# Minibinder variants against a DUF1566 domain-containing protein

The target was a DUF1566 domain-containing protein from Pseudomonadota.

Target sequence: MLPATSLRVPRLLLWSLLAGAPLHAQTATGAATPQLQLSADGSEVHDLRARLAWPRCLQGMQWRQQRCEGTPQRLSYREAQKLAQSLQQADGLRWRLPRAKELQRLRQQAAPGDEATLLPGVPGDWHWTGTAAVNAAAVNPYSYDQTGPARNRLAAQQAWAVDWATGRADGETGRANLLLVRLVRPLPAP

Starting minibinder sequence: DLNFNFSEDQSPEELRRTIREMAEEMGVTLSDDEVEALYESVLEAIEDGLSDHIPDMLRKILEAAA

Predicted structure:
């Protein structure tokens, strides 16, 4: 007679604790999913399906001590484009304004659970996008153009923006407006 | 008066023709390179699900060019 020897005892608990994989670290925060991974220092969200890397902090803020510190910059469209170029010159990564659908996707993926965890301190306000940007620069030199300087006349005075509060896009936002900026870069091939 | 439609159901040639027609209504004669630049912008807006906003986008660009 035998059942008292089972020792429903701390040893089984100790085995469970030792055998327990830290699944909690992979799923408990709500900030990471199988398709959304954090960078090693936690400063970026990597979208593995879209092959995009997103800063967790808006431009103008800095990632420090596992937080976004500072105040987001508000930039004109031209200033936002120059910032992307400057970052590319500084680190060699292909920084750009996101497309409207890329921002909208990020917003939807960040909405389930605790948004403050995934994208800390994001205001519910307009963000610049690079969608449908008509470049005023460079005509194909092999193309005949009867209007001469006509390429410059297509330089748009507006651009597309996305309202983070609603996810709506607007294509009539004047480029001189000072909006929030979250740049994006491609993830390199694995 | 005329409503210009830019949807994913239209062929590349239909989209280019619509761009030229809209420009001509506004008194702007586009070069081939200008049509291609606007066409690429239109395609990107369609891909992003923004078709309903394309006429207003183009109208502002073409007004500045007129």
């Amino acid at each position: 007679m035998l059942p008292a020897t089972s020792l429903r005892v701390p040893r089984l608990l100790l085995w469970s604790l030792l055998a327990g994989a830290p699944l909690h670290a992979q799923t408990a925060t709500g900030a990471a999913t199988p398709q959304l991974q954090l960078s090693a220092d936690g400063s970026e969200v990597h979208d593995l399906r879209a092959r995009l890397a997103w800063p967790r902090c808006l431009q103008g803020m800095q990632w420090r001590q596992q937080r976004c510190e500072g105040t987001p910059q508000r930039l004109s469209y031209r200033e936002a484009q120059k910032l992307a170029q400057s970052l590319q010159q500084a680190d060699g990564l292909r920084w750009r304004l996101p497309r409207a659908k890329e921002l909208q996707r990020l917003r939807q993926q960040a909405a389930p659970g605790d948004e403050a965890t995934l994208l800390p301190g994001v205001p519910g306000d307009w963000h610049w996008t690079g969608t449908a940007a008509v470049n005023a620069a460079a005509v194909n030199p092999y193309s005949y153009d009867q209007t001469g300087p006509a390429r410059n006349r297509l330089a748009a005075q507006q651009a597309w923006a996305v309202d983070w509060a609603t996810g709506r896009a607007d294509g009539e936002t004047g480029r001189a407006n000072l909006l929030l900026v979250r740049l994006v870069r491609p993830l390199p091939a694995p | 008066d005329l409503n210009f439609n830019f949807s994913e159901d239209q062929s590349p040639e239909e989209l280019r023709r619509t761009i030229r027609e809209m420009a001509e209504e506004m008194g702007v004669t586009l070069s081939d390179d200008e049509v291609e630049a606007l066409y690429e912008s239109v395609l990107e807006a369609i891909e992003d699900g923004l078709s309903d906003h394309i006429p207003d986008m183009l109208r502002k660009i073409l007004e500045a060019a007129a």

All structures and effects on binding described here were computed, and none was tested experimentally.

## D to N at position 48, L to S at position 50

This variant ranked far lower than the starting design, the first incumbent, and could not be placed reliably on the target. Binder D48, in helix 2, had formed a salt bridge with target R99 and hydrogen bonds to T131 and the A100 backbone. Binder L50, in helix 3, had rested against target W160. Losing either the charge or the hydrophobic contact could have been responsible.

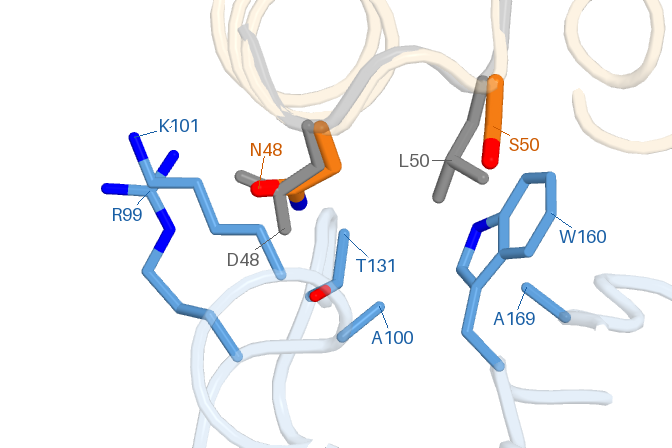
D to N at position 48 and L to S at position 50, overlaid on the earlier pose near R99, T131 and W160, with old side chains gray, new ones orange and target residues blue. Each close-up shows one of several predicted models, with close polar atoms joined by dashes; the text follows the consensus of the predictions, so the two can differ.

## E to N at position 44, D to Y at position 56

These changes underperformed badly in silico, leaving no dependable binding mode. Binder E44 had lain against target T131 and A132, hydrogen bonding to the latter's backbone, which the shorter asparagine may not have reached. The tyrosine's added bulk beside target E172 was another possible cause.

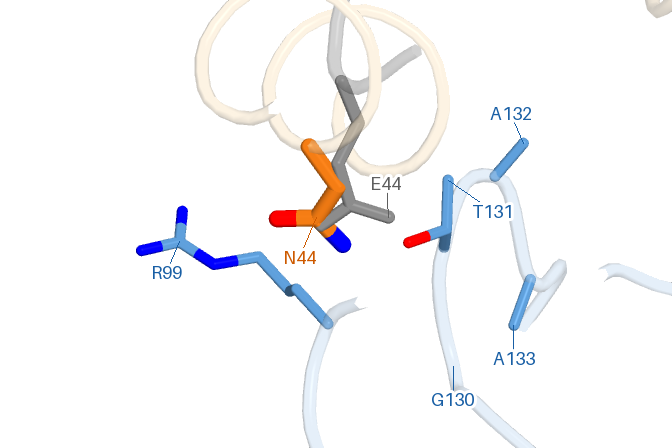
E to N at position 44, near target R99, T131 and A132.

## H to I at position 53, I to A at position 61

The result was expected to be a much weaker binder, and its placement was uncertain. In helix 3, binder H53 had contacted target W160, while I61 had covered target L154 and A156. Alanine probably left that hydrophobic patch underfilled, though neither change was assessed alone.

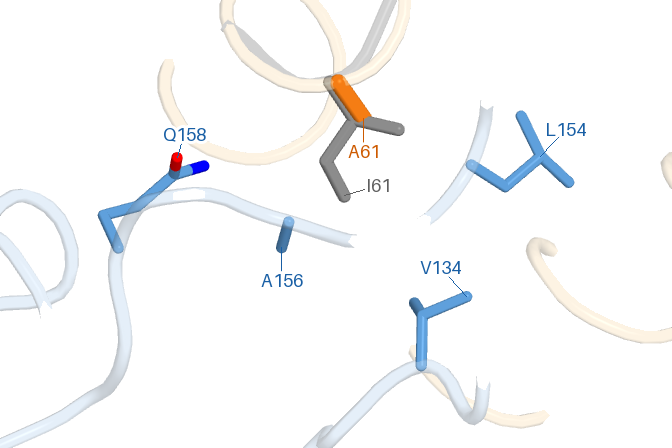
I to A at position 61, overlaid on the earlier pose near target L154 and A156.

## L to Y at position 50, K to E at position 60

This pair ranked far below the incumbent and gave no convincing complex. Binder K60 had touched target Q158 and formed a salt bridge with E172, an attraction that glutamate would turn into repulsion. Tyrosine may also have crowded target W160.

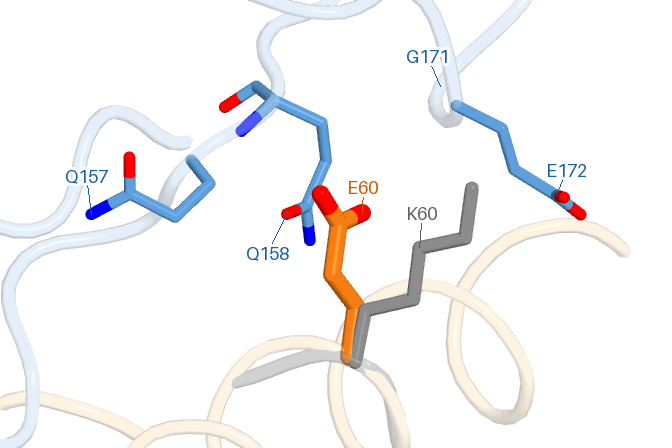
K to E at position 60, overlaid on the earlier pose near target Q158 and E172.

## D to A at position 56

The alanine variant outperformed the starting design in silico and became the incumbent. Binder D56 had held its negative charge close to target E172. Alanine kept the contact without the charge, which probably relieved repulsion.

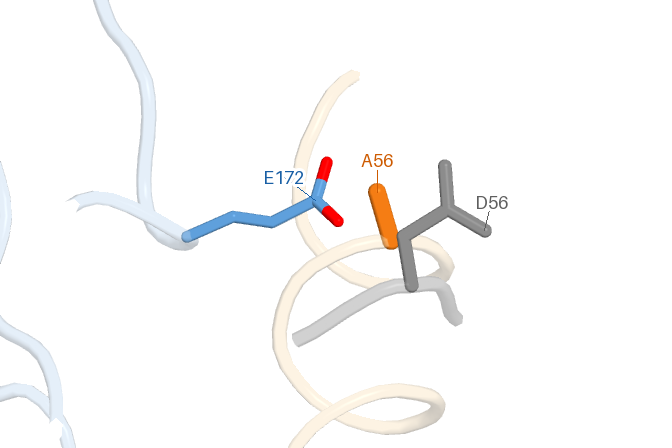
D to A at position 56, beside target E172.

## S to L at position 41, A to D at position 56

Together these changes ranked far lower, with no trustworthy pose. Leucine could not make the side-chain hydrogen bond that binder S41, in helix 2, had offered the backbone of target A132. Aspartate also restored the like charge beside target E172, so the loss could not be assigned to leucine alone.

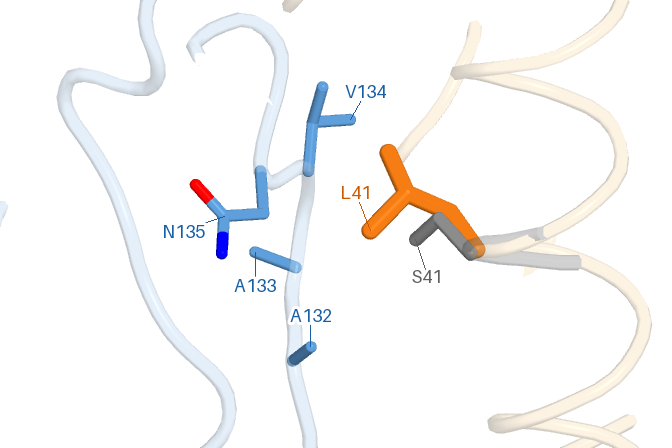
S to L at position 41, overlaid on the earlier pose near target A132 and N135.

## I to P at position 61

Proline was expected to make a much weaker binder. The contact at this position moved from target L154 to V134. Binder E47 gained a backbone hydrogen bond with target K101, but binder S41 lost its bond to A132 and binder K60 lost contact with E172. Such scattered effects suggested that proline distorted helix 3 and shifted the interface.

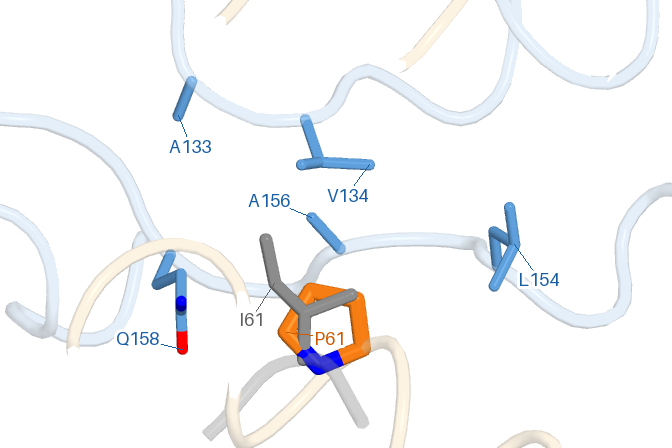
I to P at position 61, near target V134 and L154.

## D to P at position 48, A to N at position 56

The variant fell far below the incumbent in rank, and its docking was unresolved. Proline removed the carboxylate that had engaged target R99, A100 and T131, and may have strained helix 2. Any effect of the asparagine near target E172 could not be separated out.

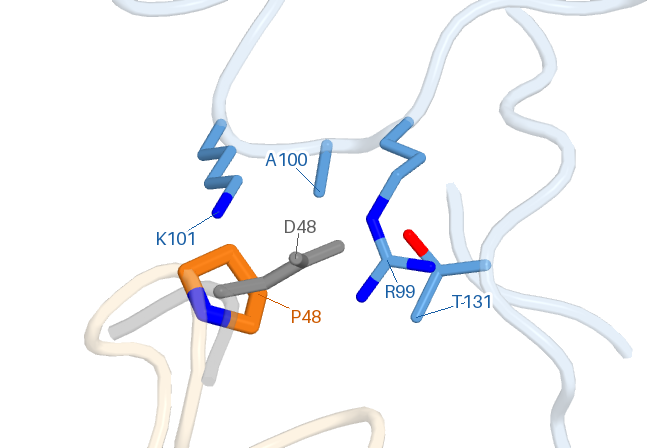
D to P at position 48, overlaid on the earlier pose near target R99, A100 and T131.

## L to I at position 38, L to A at position 50

This combination underperformed by a wide margin in silico, with no reliable placement. Binder L38, in helix 2, had leaned on target L154, and binder L50 on target W160 and A169. Both replacements were hydrophobic, so altered branching or lost volume may have spoiled the fit.

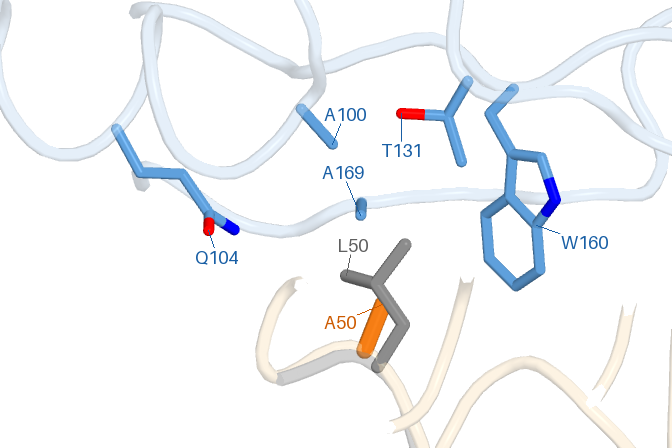
L to A at position 50, overlaid on the earlier pose near target W160 and A169.

## L to E at position 50

Glutamate alone produced a much weaker predicted binder, without a credible pose. A charged group was probably a poor substitute for leucine against the largely nonpolar surface of target W160 and A169.

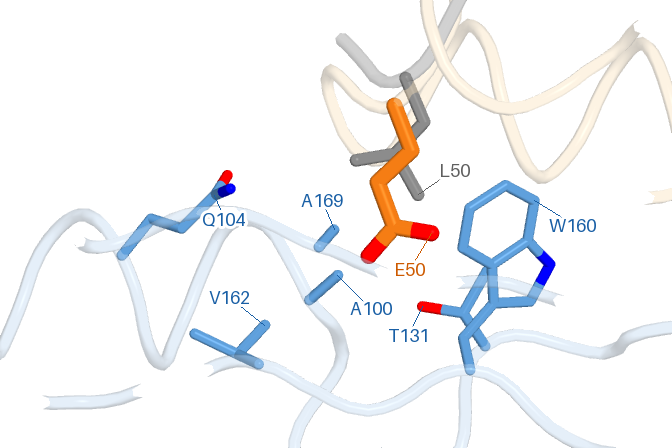
L to E at position 50, overlaid on the earlier pose near target W160 and A169.

## S to N at position 41, H to G at position 53

This variant ranked far higher and became the incumbent, retaining A56. Binder N41 lay against target A132 in place of serine's hydrogen bond, and G53 only grazed target W160, where histidine had made fuller contact. The contacts did not explain the gain. Removing histidine may have eased crowding, but neither change could be credited alone.

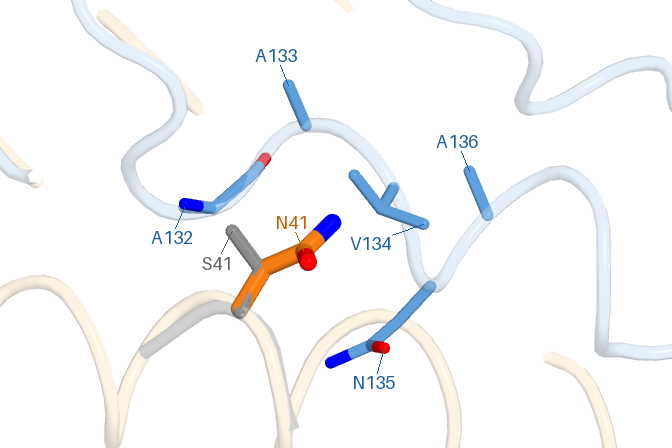
S to N at position 41, near target A132 and N135.

## L to A at position 50, G to E at position 53

A much weaker binder was predicted for this pair, and no dependable complex emerged. Alanine cut back the leucine that had met target W160, while glutamate added bulk and charge where glycine had skimmed the same residue. Either could have disrupted the fit.

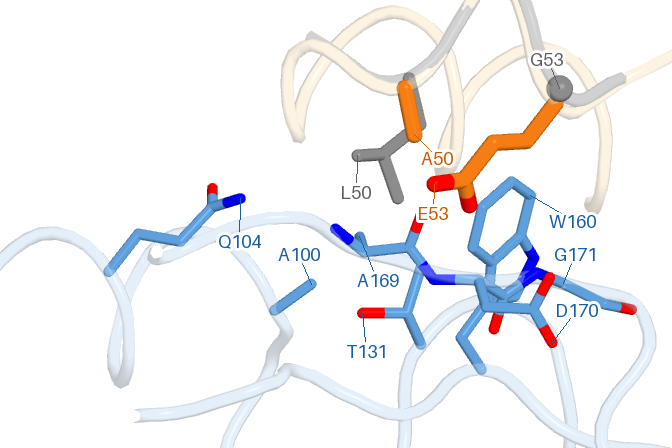
L to A at position 50 and G to E at position 53, overlaid on the earlier pose near target W160 and A169.

## L to W at position 30, D to A at position 48

These changes ranked far lower and left the pose in doubt. Binder L30, in a loop, had only brushed target R153 and L154, and tryptophan may have been too large there. Alanine erased the salt bridge and hydrogen bonds of binder D48, an equally plausible cause.

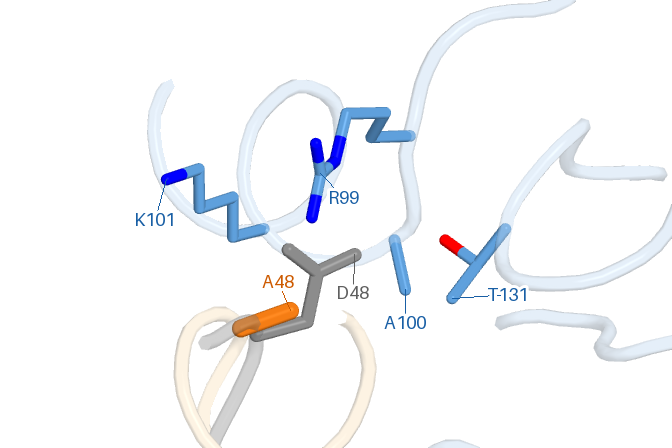
D to A at position 48, overlaid on the earlier pose near target R99, K101 and T131.

## L to F at position 50

Phenylalanine underperformed severely in silico, and the binder could not be positioned with confidence. Hydrophobicity alone was apparently insufficient beside target W160, where the rigid ring may not have fitted the space leucine had occupied.

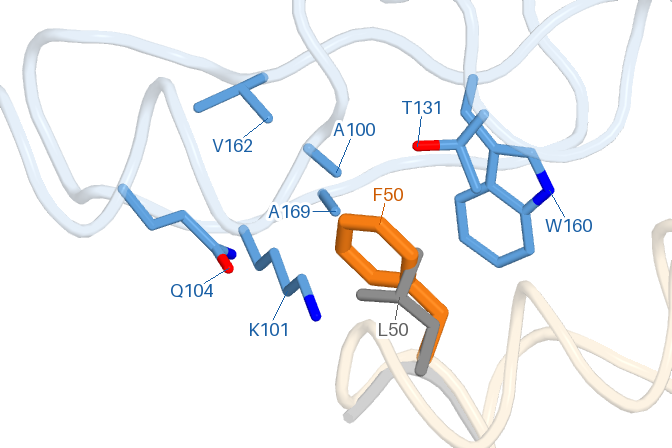
L to F at position 50, overlaid on the earlier pose near target A100, W160 and A169.

## L to I at position 50

The isoleucine variant ranked lower than the incumbent. It kept contact with target W160 and also reached A100 and A169, but binder E44 lost a backbone hydrogen bond with target R99. Different branching may have nudged the neighboring helix, offsetting the added contacts.

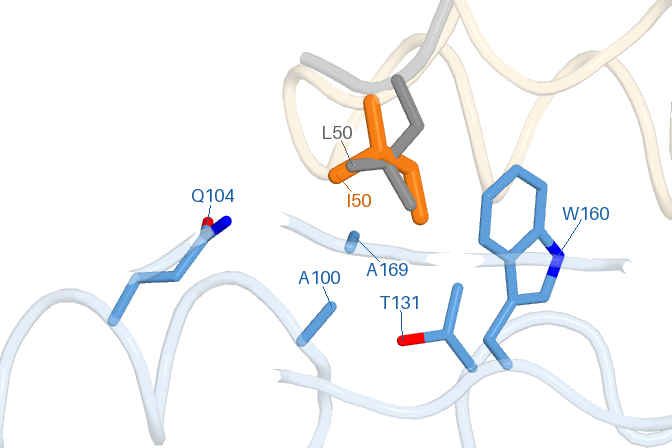
L to I at position 50, near target A100, W160 and A169.

## E to R at position 40, A to S at position 45

This variant was expected to be a stronger binder and became the incumbent. In helix 2, binder E40 had lacked a steady target contact, and arginine only just reached target A138. Binder A45 had grazed target T131 and W160, whereas serine sat against W160 and hydrogen bonded to it. That bond offered a plausible explanation, although serine was not tried alone.

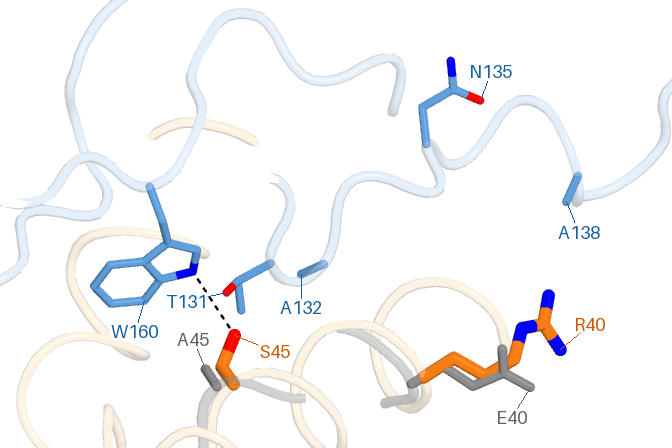
E to R at position 40 and A to S at position 45, near target A138 and W160.

## N to L at position 41

Leucine ranked about level with the incumbent and was not carried forward. It kept the contact with target A132 and added one with N135, while binder L50 gained contact with target A169. In this background, position 41 apparently did not need a polar side chain.

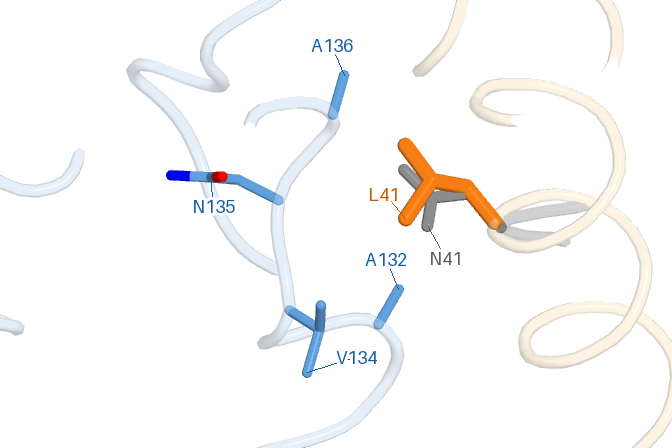
N to L at position 41, near target A132 and N135.

## V to Q at position 28, A to H at position 56

The pair underperformed the incumbent in silico. Binder V28, in a loop, had made slight contact with target R153. Glutamine hydrogen bonded to that arginine, but binder T29 lost its backbone bond to it, so one interaction may simply have displaced another. Histidine kept alanine's contact with target E172, and its contribution was unclear.

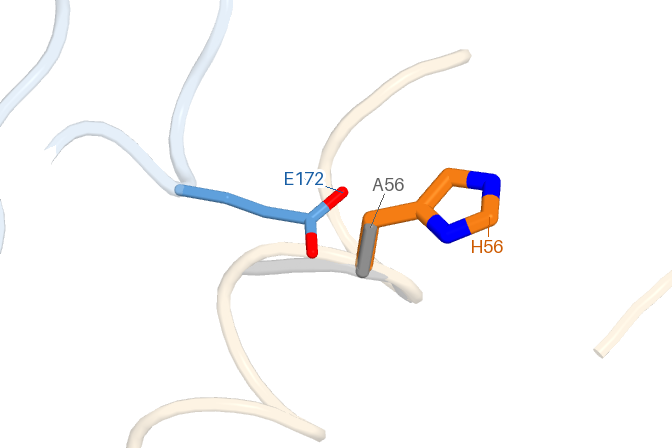
A to H at position 56, beside target E172.

## The best design

Final sequence: DLNFNFSEDQSPEELRRTIREMAEEMGVTLSDDEVEALYRNVLESIEDGLSDGIPAMLRKILEAAA

The best design ranked far higher than the start and had a confidently predicted interface. It carried E to R at position 40, S to N at position 41, A to S at position 45, H to G at position 53 and D to A at position 56.

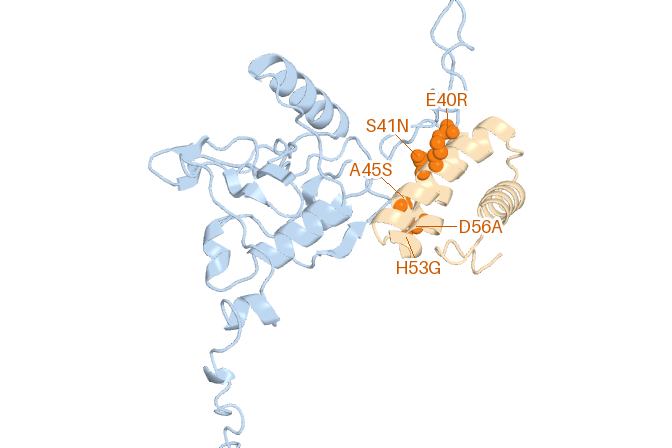
The final complex, with the target pale blue, the binder pale orange and side chains that differ from the start as orange spheres.

## What the predictions favored

The predictions favored acidic binder residues at positions 44, 47 and 48, facing target R99 and K101. D48 also hydrogen bonded to target T131 and the A100 backbone. Every variant replacing it fared much worse, though each carried a second change.

Around target W160, they favored leucine at binder position 50, where even isoleucine ranked lower. Binder M57 lay against the same tryptophan, and the small S45 and G53 each arrived in a successful pair of changes.

Target L154 was met by hydrophobic binder L38 and I61, while target R153 engaged binder E34 and the T29 backbone. Near target E172, a neutral alanine was preferred to aspartate at binder position 56, with K60 alongside. Position 41 accepted asparagine or leucine in the final background.

The clearest things to avoid were a charge or an aromatic ring at binder position 50, an acid at position 56 and proline at position 61.